Minibinder mutations against an archaeal NYN domain protein

The target was an NYN domain-containing protein from an ANME-2 cluster archaeon.

Target sequence: MYQQTQNNFQQRTAVLIDGQNIYLSAKTRGAKPDYSALIDSMDSRLITRAIIYNVSPEGIDQSKFVHTMEKLGFEVKSKRPRKLPDGSTKADWDMQIAIDALALADKVDIMVILTGDSDFVPLVNALKSKGVKVEIISFIENTGNELILAADKYVEVTDSMLIYEWKDSSI

Starting binder sequence: MRRRRSSSEKFRRDLRALLQFLARKFKKSKGKPSYARAYKEELREIYEEGDIDYEIFKVVLELLEEYLRRLERQ

Predicted starting complex, target first:
Amino acid sequence: MYQQTQNNFQQRTAVLIDGQNIYLSAKTRGAKPDYSALIDSMDSRLITRAIIYNVSPEGIDQSKFVHTMEKLGFEVKSKRPRKLPDGSTKADWDMQIAIDALALADKVDIMVILTGDSDFVPLVNALKSKGVKVEIISFIENTGNELILAADKYVEVTDSMLIYEWKDSSI
Amino acid sequence: MRRRRSSSEKFRRDLRALLQFLARKFKKSKGKPSYARAYKEELREIYEEGDIDYEIFKVVLELLEEYLRRLERQ
């Protein structure tokens, strides 16, 4: 009994990546996200579900990206931007992310959400009220203070989680 | 009884959370009917994929339709 209680306290973890938010934020630093480095940083966790919500531009072959993410253990949800009647586009997964997070909440101890979008604060609060520890990983310069305060843990993206484009062109 | 009470509590919690989340999104969409229509279409796709409970889907769909009706009166 004693050892059972001590050994069962953690660590079922879901990782949900708002791919558009993270990609665009990394781009403002001249970088791409390094999701292999991200997963390596969670090495002590039991990741039971990992999902990346990807927006795939028309005419761009992302099969290599998809294969890379699948090898890291991610389920890749991918869609194209939705063209609206007024000529603008809607290119987010926000409702799907919220629905998936709520469905996973009773199956995990920790939920790691990669986004800087403060519109997720109600979701974060709801997950916490269900007894889930919510961690937010994002770019500090693109993250509302309200989201940082809502999280149980906030992790700022650093250079160790990024692939810089100047490294590739450096000779 | 036990199952009914537990299911009702989970349903209400999940519904409340999703509605609070959507309220923030619609505030930021600046009341554009095209965004609300896009969310309605996305909700149907999520339901067709089996990713949302029918009772939650039904309530959220009705709220999106009511929101669209309000936008069209403006």

All structures and outcomes here were predicted computationally, and none was checked by experiment.

Mutant 1. The starting binder received R5F in its N-terminal loop and K28S in helix 1, and the result ranked higher. K28 had lain against target D119 in a salt bridge, whereas the shorter serine made a hydrogen bond to it. Position 5 had no stable contact before or after, and binder Q20 left target P122. These contacts did not clearly explain the gain. Both mutations were carried forward.

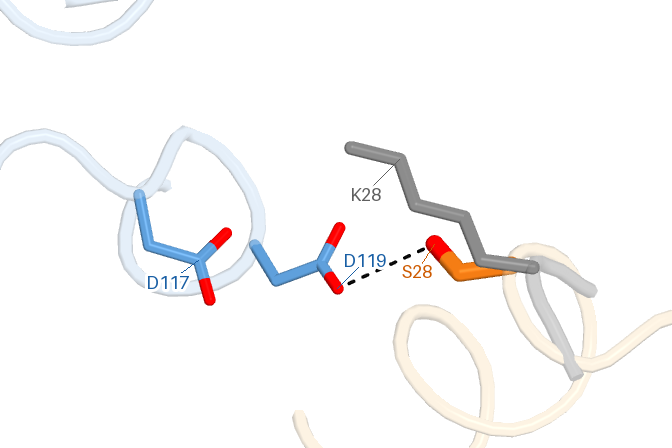
K28S near target D117 and D119, with the old side chain in gray, the new one in orange and target residues in blue. These views use one predicted model apiece and draw its polar contacts as dashes; a bond that most other predictions lack is treated as absent in the text.

Mutant 2. A17H in helix 1 and S34A in helix 2, added to mutant 1, were predicted to be harmful and were dropped. Histidine kept the alanine's contact with target L102 and also reached A126, while position 34 stayed against target L84. Elsewhere, binder D51 lost its salt bridge to target K77. The larger ring may have fitted poorly at position 17.

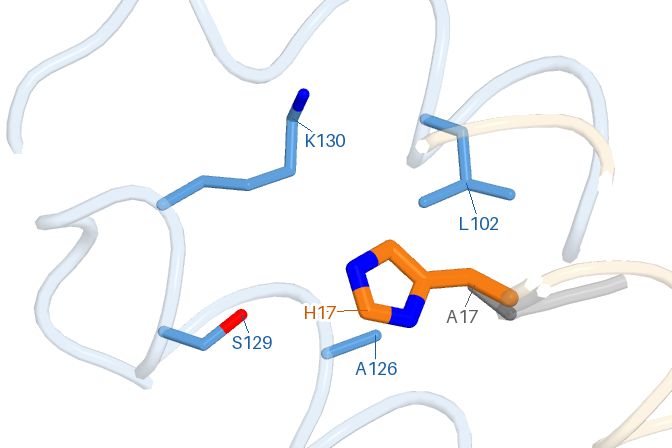
A17H with target L102, A126, S129 and K130.

Mutant 3. With K10A in helix 1 and E62K in helix 3, the binder ranked far below mutant 1. K10 had been near the like charge of target K130 but had also formed a salt bridge with target D106, and alanine made no lasting contact. Position 62 stayed off the interface. The lost bridge may have outweighed the relief from repulsion, or the charge reversal may have disturbed the binder itself.

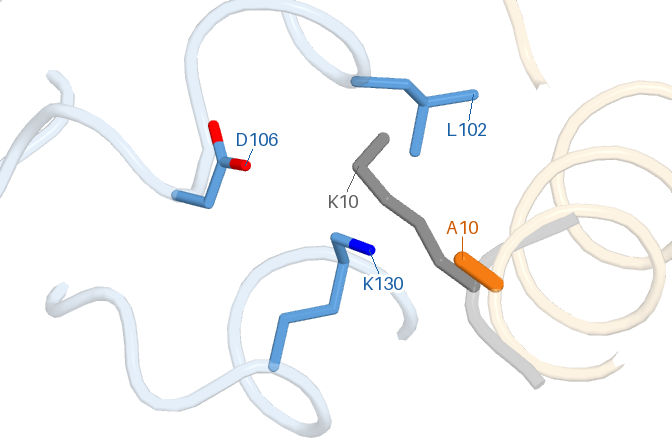
K10A with target L102, D106 and K130.

Mutant 4. R2P in the N-terminal loop and A17L in helix 1 were expected to hurt greatly, so mutant 1 remained the best design so far. Although close to the positive target R12, binder R2 had hydrogen-bonded to the backbone of target A105 and V108, which proline cannot do. Leucine at position 17 met target A126 instead of L102. Either the lost bonds or, as suspected for histidine, the extra bulk at 17 could have been responsible.

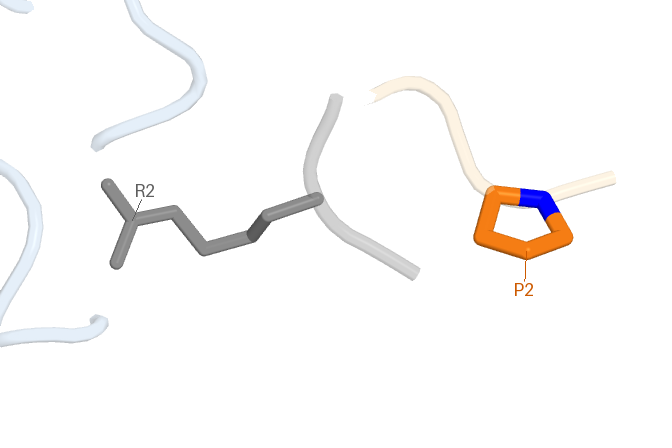
R2P, with the old binder overlaid on the new pose and no target residue near enough to draw.

Mutant 5. F21L in helix 1 and L63V in helix 3 gave a design superior by the score to mutant 1. F21 had touched target D94, M95, A98 and F120, and leucine retained D94 and F120. Binder D14, L18 and Q20 gained contacts with target L102, A98 and P122, respectively, although binder A17 left L102 and salt bridges from binder R24 to target D119 and binder D51 to target K77 disappeared. Position 63 made no stable target contact. The smaller residue at 21 may have let helix 1 settle better, but its effect was not isolated. This became the best design so far.

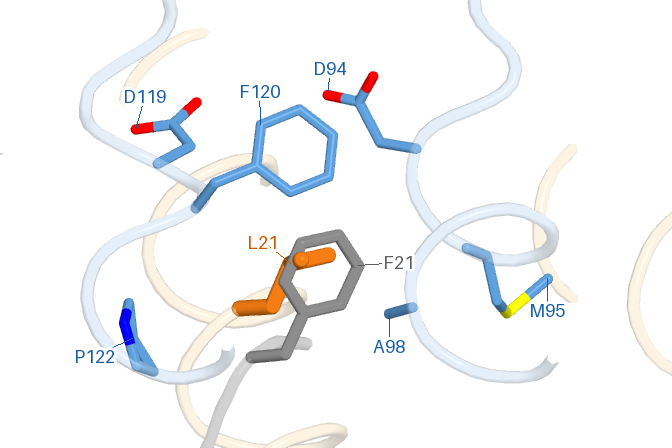
F21L among target D94, M95, A98, D119, F120 and P122.

Mutant 6. Adding I46G in helix 2 and D51V in the following loop to mutant 5 was predicted to be very harmful. I46 had rested on target M95, Q96 and I99, and glycine left that patch uncovered. Valine removed a negative charge near target D100, but gave up the hydrogen bond to Q96 and only grazed I99 and D100. Lost hydrophobic burial and glycine's tendency to loosen helices were plausible causes.

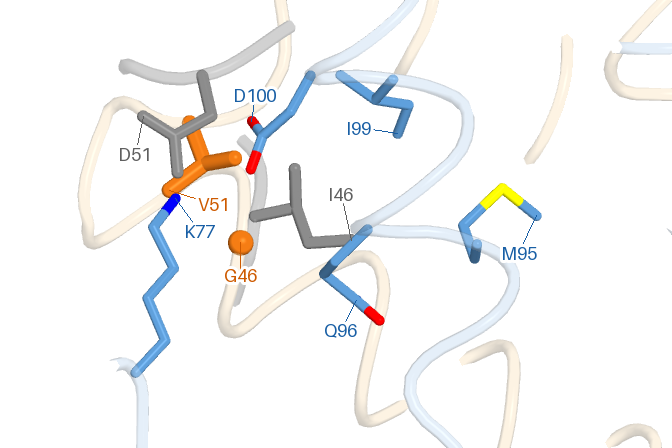
D51V and I46G with target K77, M95, Q96, I99 and D100.

Mutant 7. R3Y in the N-terminal loop, paired with L22I in helix 1, ranked lower than mutant 5. Tyrosine reached target L102 and A103 where arginine had made no lasting contact, and binder M1 also settled onto the target. However, L22 had nestled against target M95, which isoleucine only brushed, and binder Y39 lost its hydrogen bond to target D92. New contacts at the tail apparently did not make up for a poorer central fit.

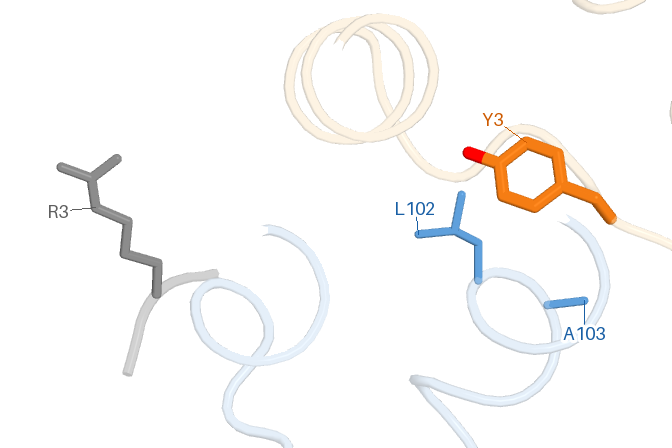
R3Y beside target L102 and A103, with the old binder overlaid on the new pose.

Mutant 8. D14F in helix 1 and A38D in helix 2 left the binder far inferior to mutant 5 by the score. Phenylalanine kept contact with target L102 and added I99, but sacrificed the salt bridge to K130. A38 had simply touched target K90, while aspartate also met L84 and formed salt bridges with R82 and K90. Meanwhile, binder L18 lost target A98 and L102, and binder K25 lost its packing against target D94. The new contacts may have come at the expense of helix 1's fit.

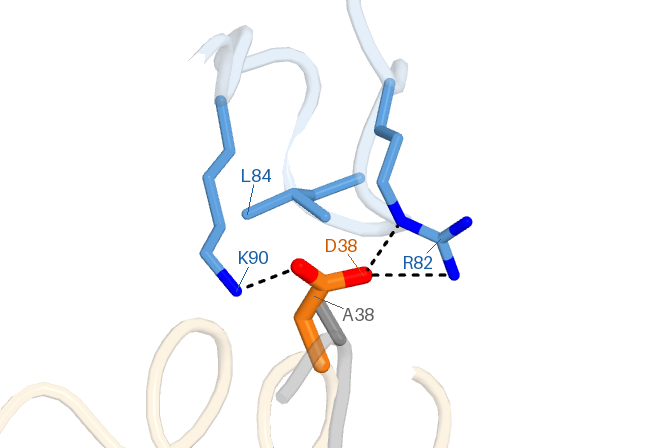
A38D with target R82, L84 and K90.

Mutant 9. L21V in helix 1 and Y39E in helix 2 were predicted to be harmless but no improvement, so mutant 5 was kept. Valine touched target A98 and L123 in place of D94 and F120. Glutamate gained a salt bridge with target K90, but lost the tyrosine's contact with M95 and put a like charge beside D92 where there had been a hydrogen bond. Gains and losses may have roughly cancelled.

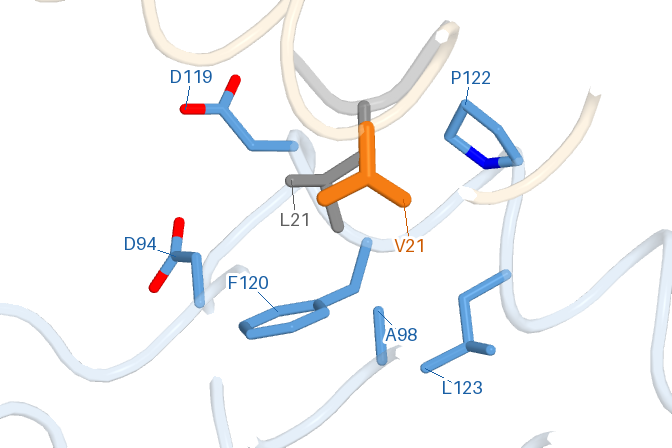
L21V among target D94, A98, D119, F120, P122 and L123.

Mutant 10. Together, K25W in helix 1 and I46L in helix 2 were expected to hurt and were not kept. K25 had formed salt bridges with target D94, D117 and D119. Tryptophan lay against target D94, M95 and D119 but offered no charge, and binder L21 shifted to target P122 and L123. Leucine at 46 kept the isoleucine's partners, which made the lost positive charge the likelier cause.

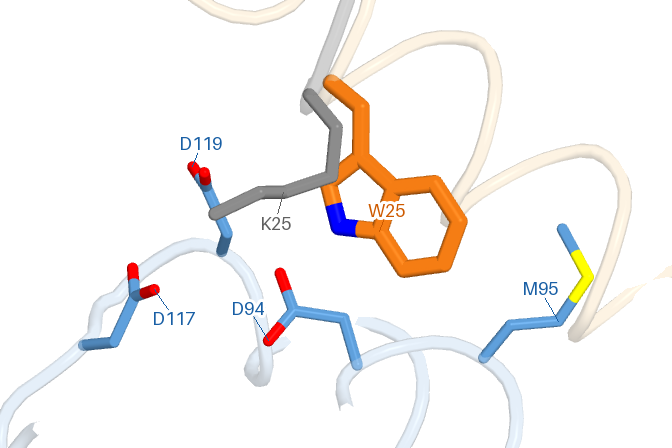
K25W with target D94, M95, D117 and D119.

Mutant 11. The combination of R24L in helix 1 and E41D in helix 2 ranked about level with mutant 5, which stayed the best design so far. Leucine still lay against target D119 and P122, but lacked the arginine's hydrogen bond to the S118 backbone and its salt bridge to E146. The shorter acid at 41 scarcely reached its former salt-bridge partner, target R82. These polar contacts seemed dispensable, perhaps because water competes for them.

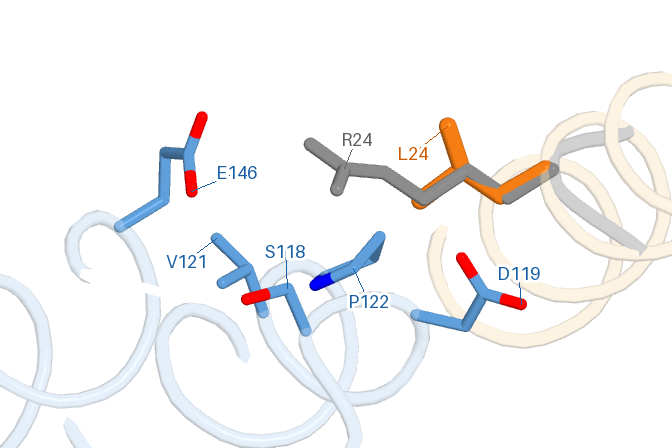
R24L with target S118, D119, V121, P122 and E146.

Mutant 12. K25M in helix 1 and E45D in helix 2 ranked lower than mutant 5. Aspartate preserved the salt bridge to target R82. Methionine, similar to lysine in length but uncharged, touched target D94 without pairing with the acidic cluster, and binder Y35 and Y39 lost their hydrogen bonds to target D92. As with tryptophan, the result suggested that position 25 needed its charge.

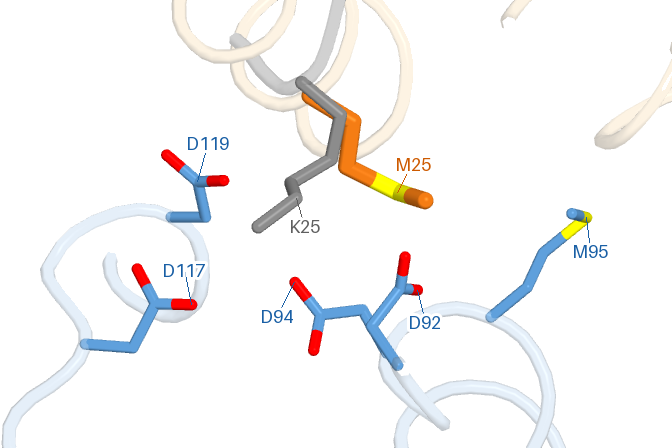
K25M with target D92, D94, M95, D117 and D119.

Mutant 13. K32N in the loop before helix 2 and E42R within that helix were predicted to be strongly harmful and were discarded. E42 had made salt bridges with target K79, R82 and K90, despite the nearby D92. Arginine touched target M95 but set a positive charge beside K79. Asparagine also gave up the salt bridge from position 32 to target D86. Reversing the charge facing a basic cluster probably accounted for much of the drop.

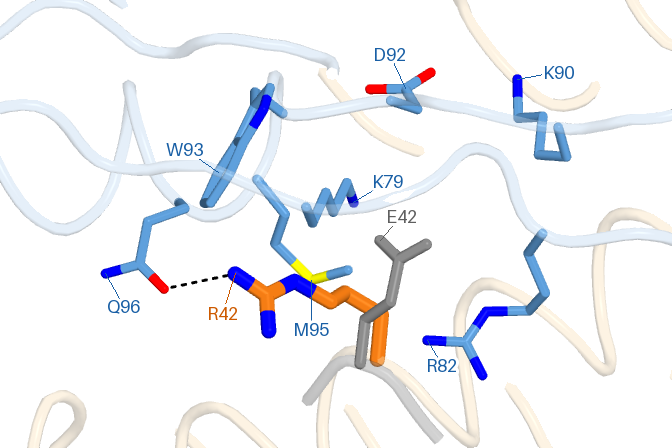
E42R with target K79, R82, K90, D92 and M95.

Mutant 14. With F5L in the N-terminal loop and E42Q in helix 2, the design was inferior by the score to mutant 5. F5 had only skimmed target S129, and leucine found no stable partner. Glutamine hydrogen-bonded to the backbone of target D92 and touched M95, but could not replace the glutamate's salt bridges. The drop was milder than with arginine, consistent with a preference for negative charge at 42, although the accompanying mutations differed.

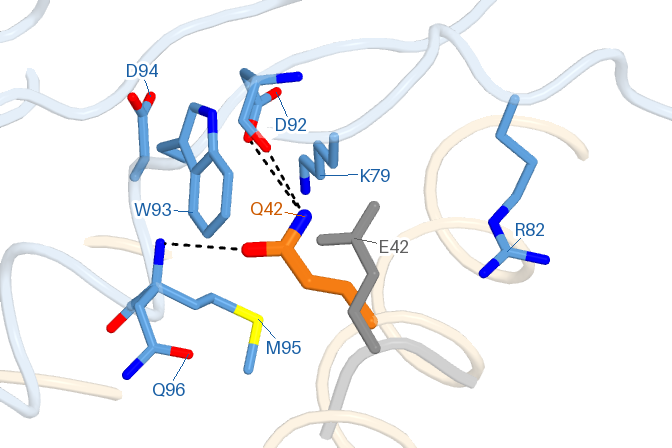
E42Q with target K79, R82, D92 and M95.

Mutant 15. Y35D and A38M, both in helix 2, were expected to hurt relative to mutant 5. Y35 had leaned on target K90 and hydrogen-bonded to D92, whereas aspartate formed a salt bridge with K90. Methionine kept the alanine's contact with target K90 and added R82. Binder Y39 and E42 both lost their hold on that lysine, suggesting that the new side chains displaced its existing partners.

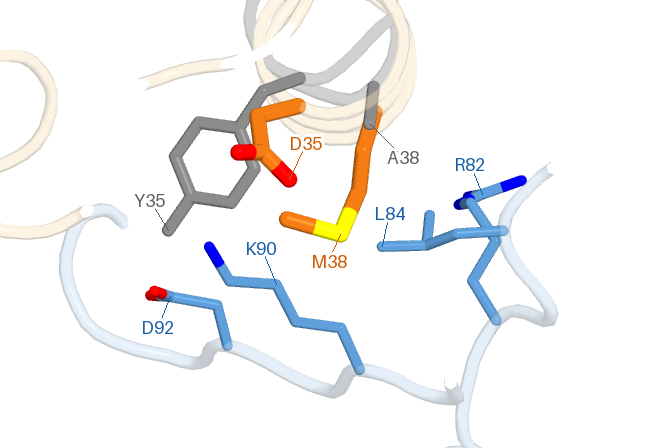
A38M and Y35D with target R82, L84, K90 and D92.

The best design overall was mutant 5, carrying R5F, F21L, K28S and L63V. It ranked far higher than the starting binder, and its interface was predicted with confidence.

Final binder sequence: MRRRFSSSEKFRRDLRALLQLLARKFKSSKGKPSYARAYKEELREIYEEGDIDYEIFKVVLEVLEEYLRRLERQ

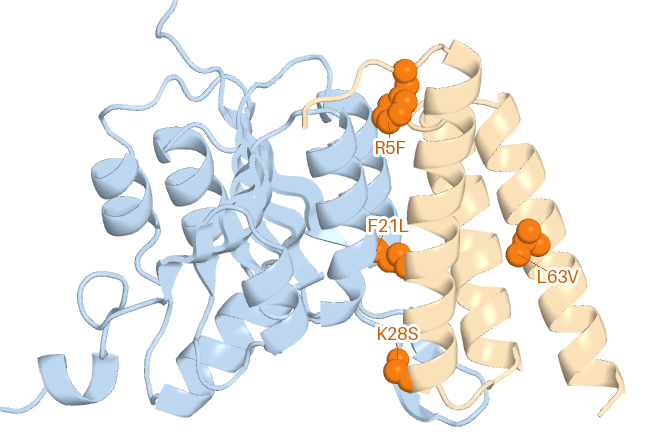
The final complex, with the target in pale blue, the binder in pale orange and the side chains that differ from the start as orange spheres.

The predictions favored a hydrophobic center flanked by complementary charges, though mutations always came in pairs, so preferences at single positions remained inferences. Binder L18, L22, L43, I46 and I52 covered the target helix around M95, A98, I99 and L102, and a moderate aliphatic side chain suited binder position 21. The clearest charge preferences were lysine at 25, facing target D94, D117 and D119, and glutamate at 42, facing target K79, R82 and K90. Binder D14, K32, Y35 and D51 supplied polar contacts that appeared worth keeping, while positions 24, 39 and 41 tolerated the substitutions tried. The predictions disfavored removing or reversing the key charges, glycine at 46, and enlarging the alanines at 17 and 38, even when the larger side chains made new contacts.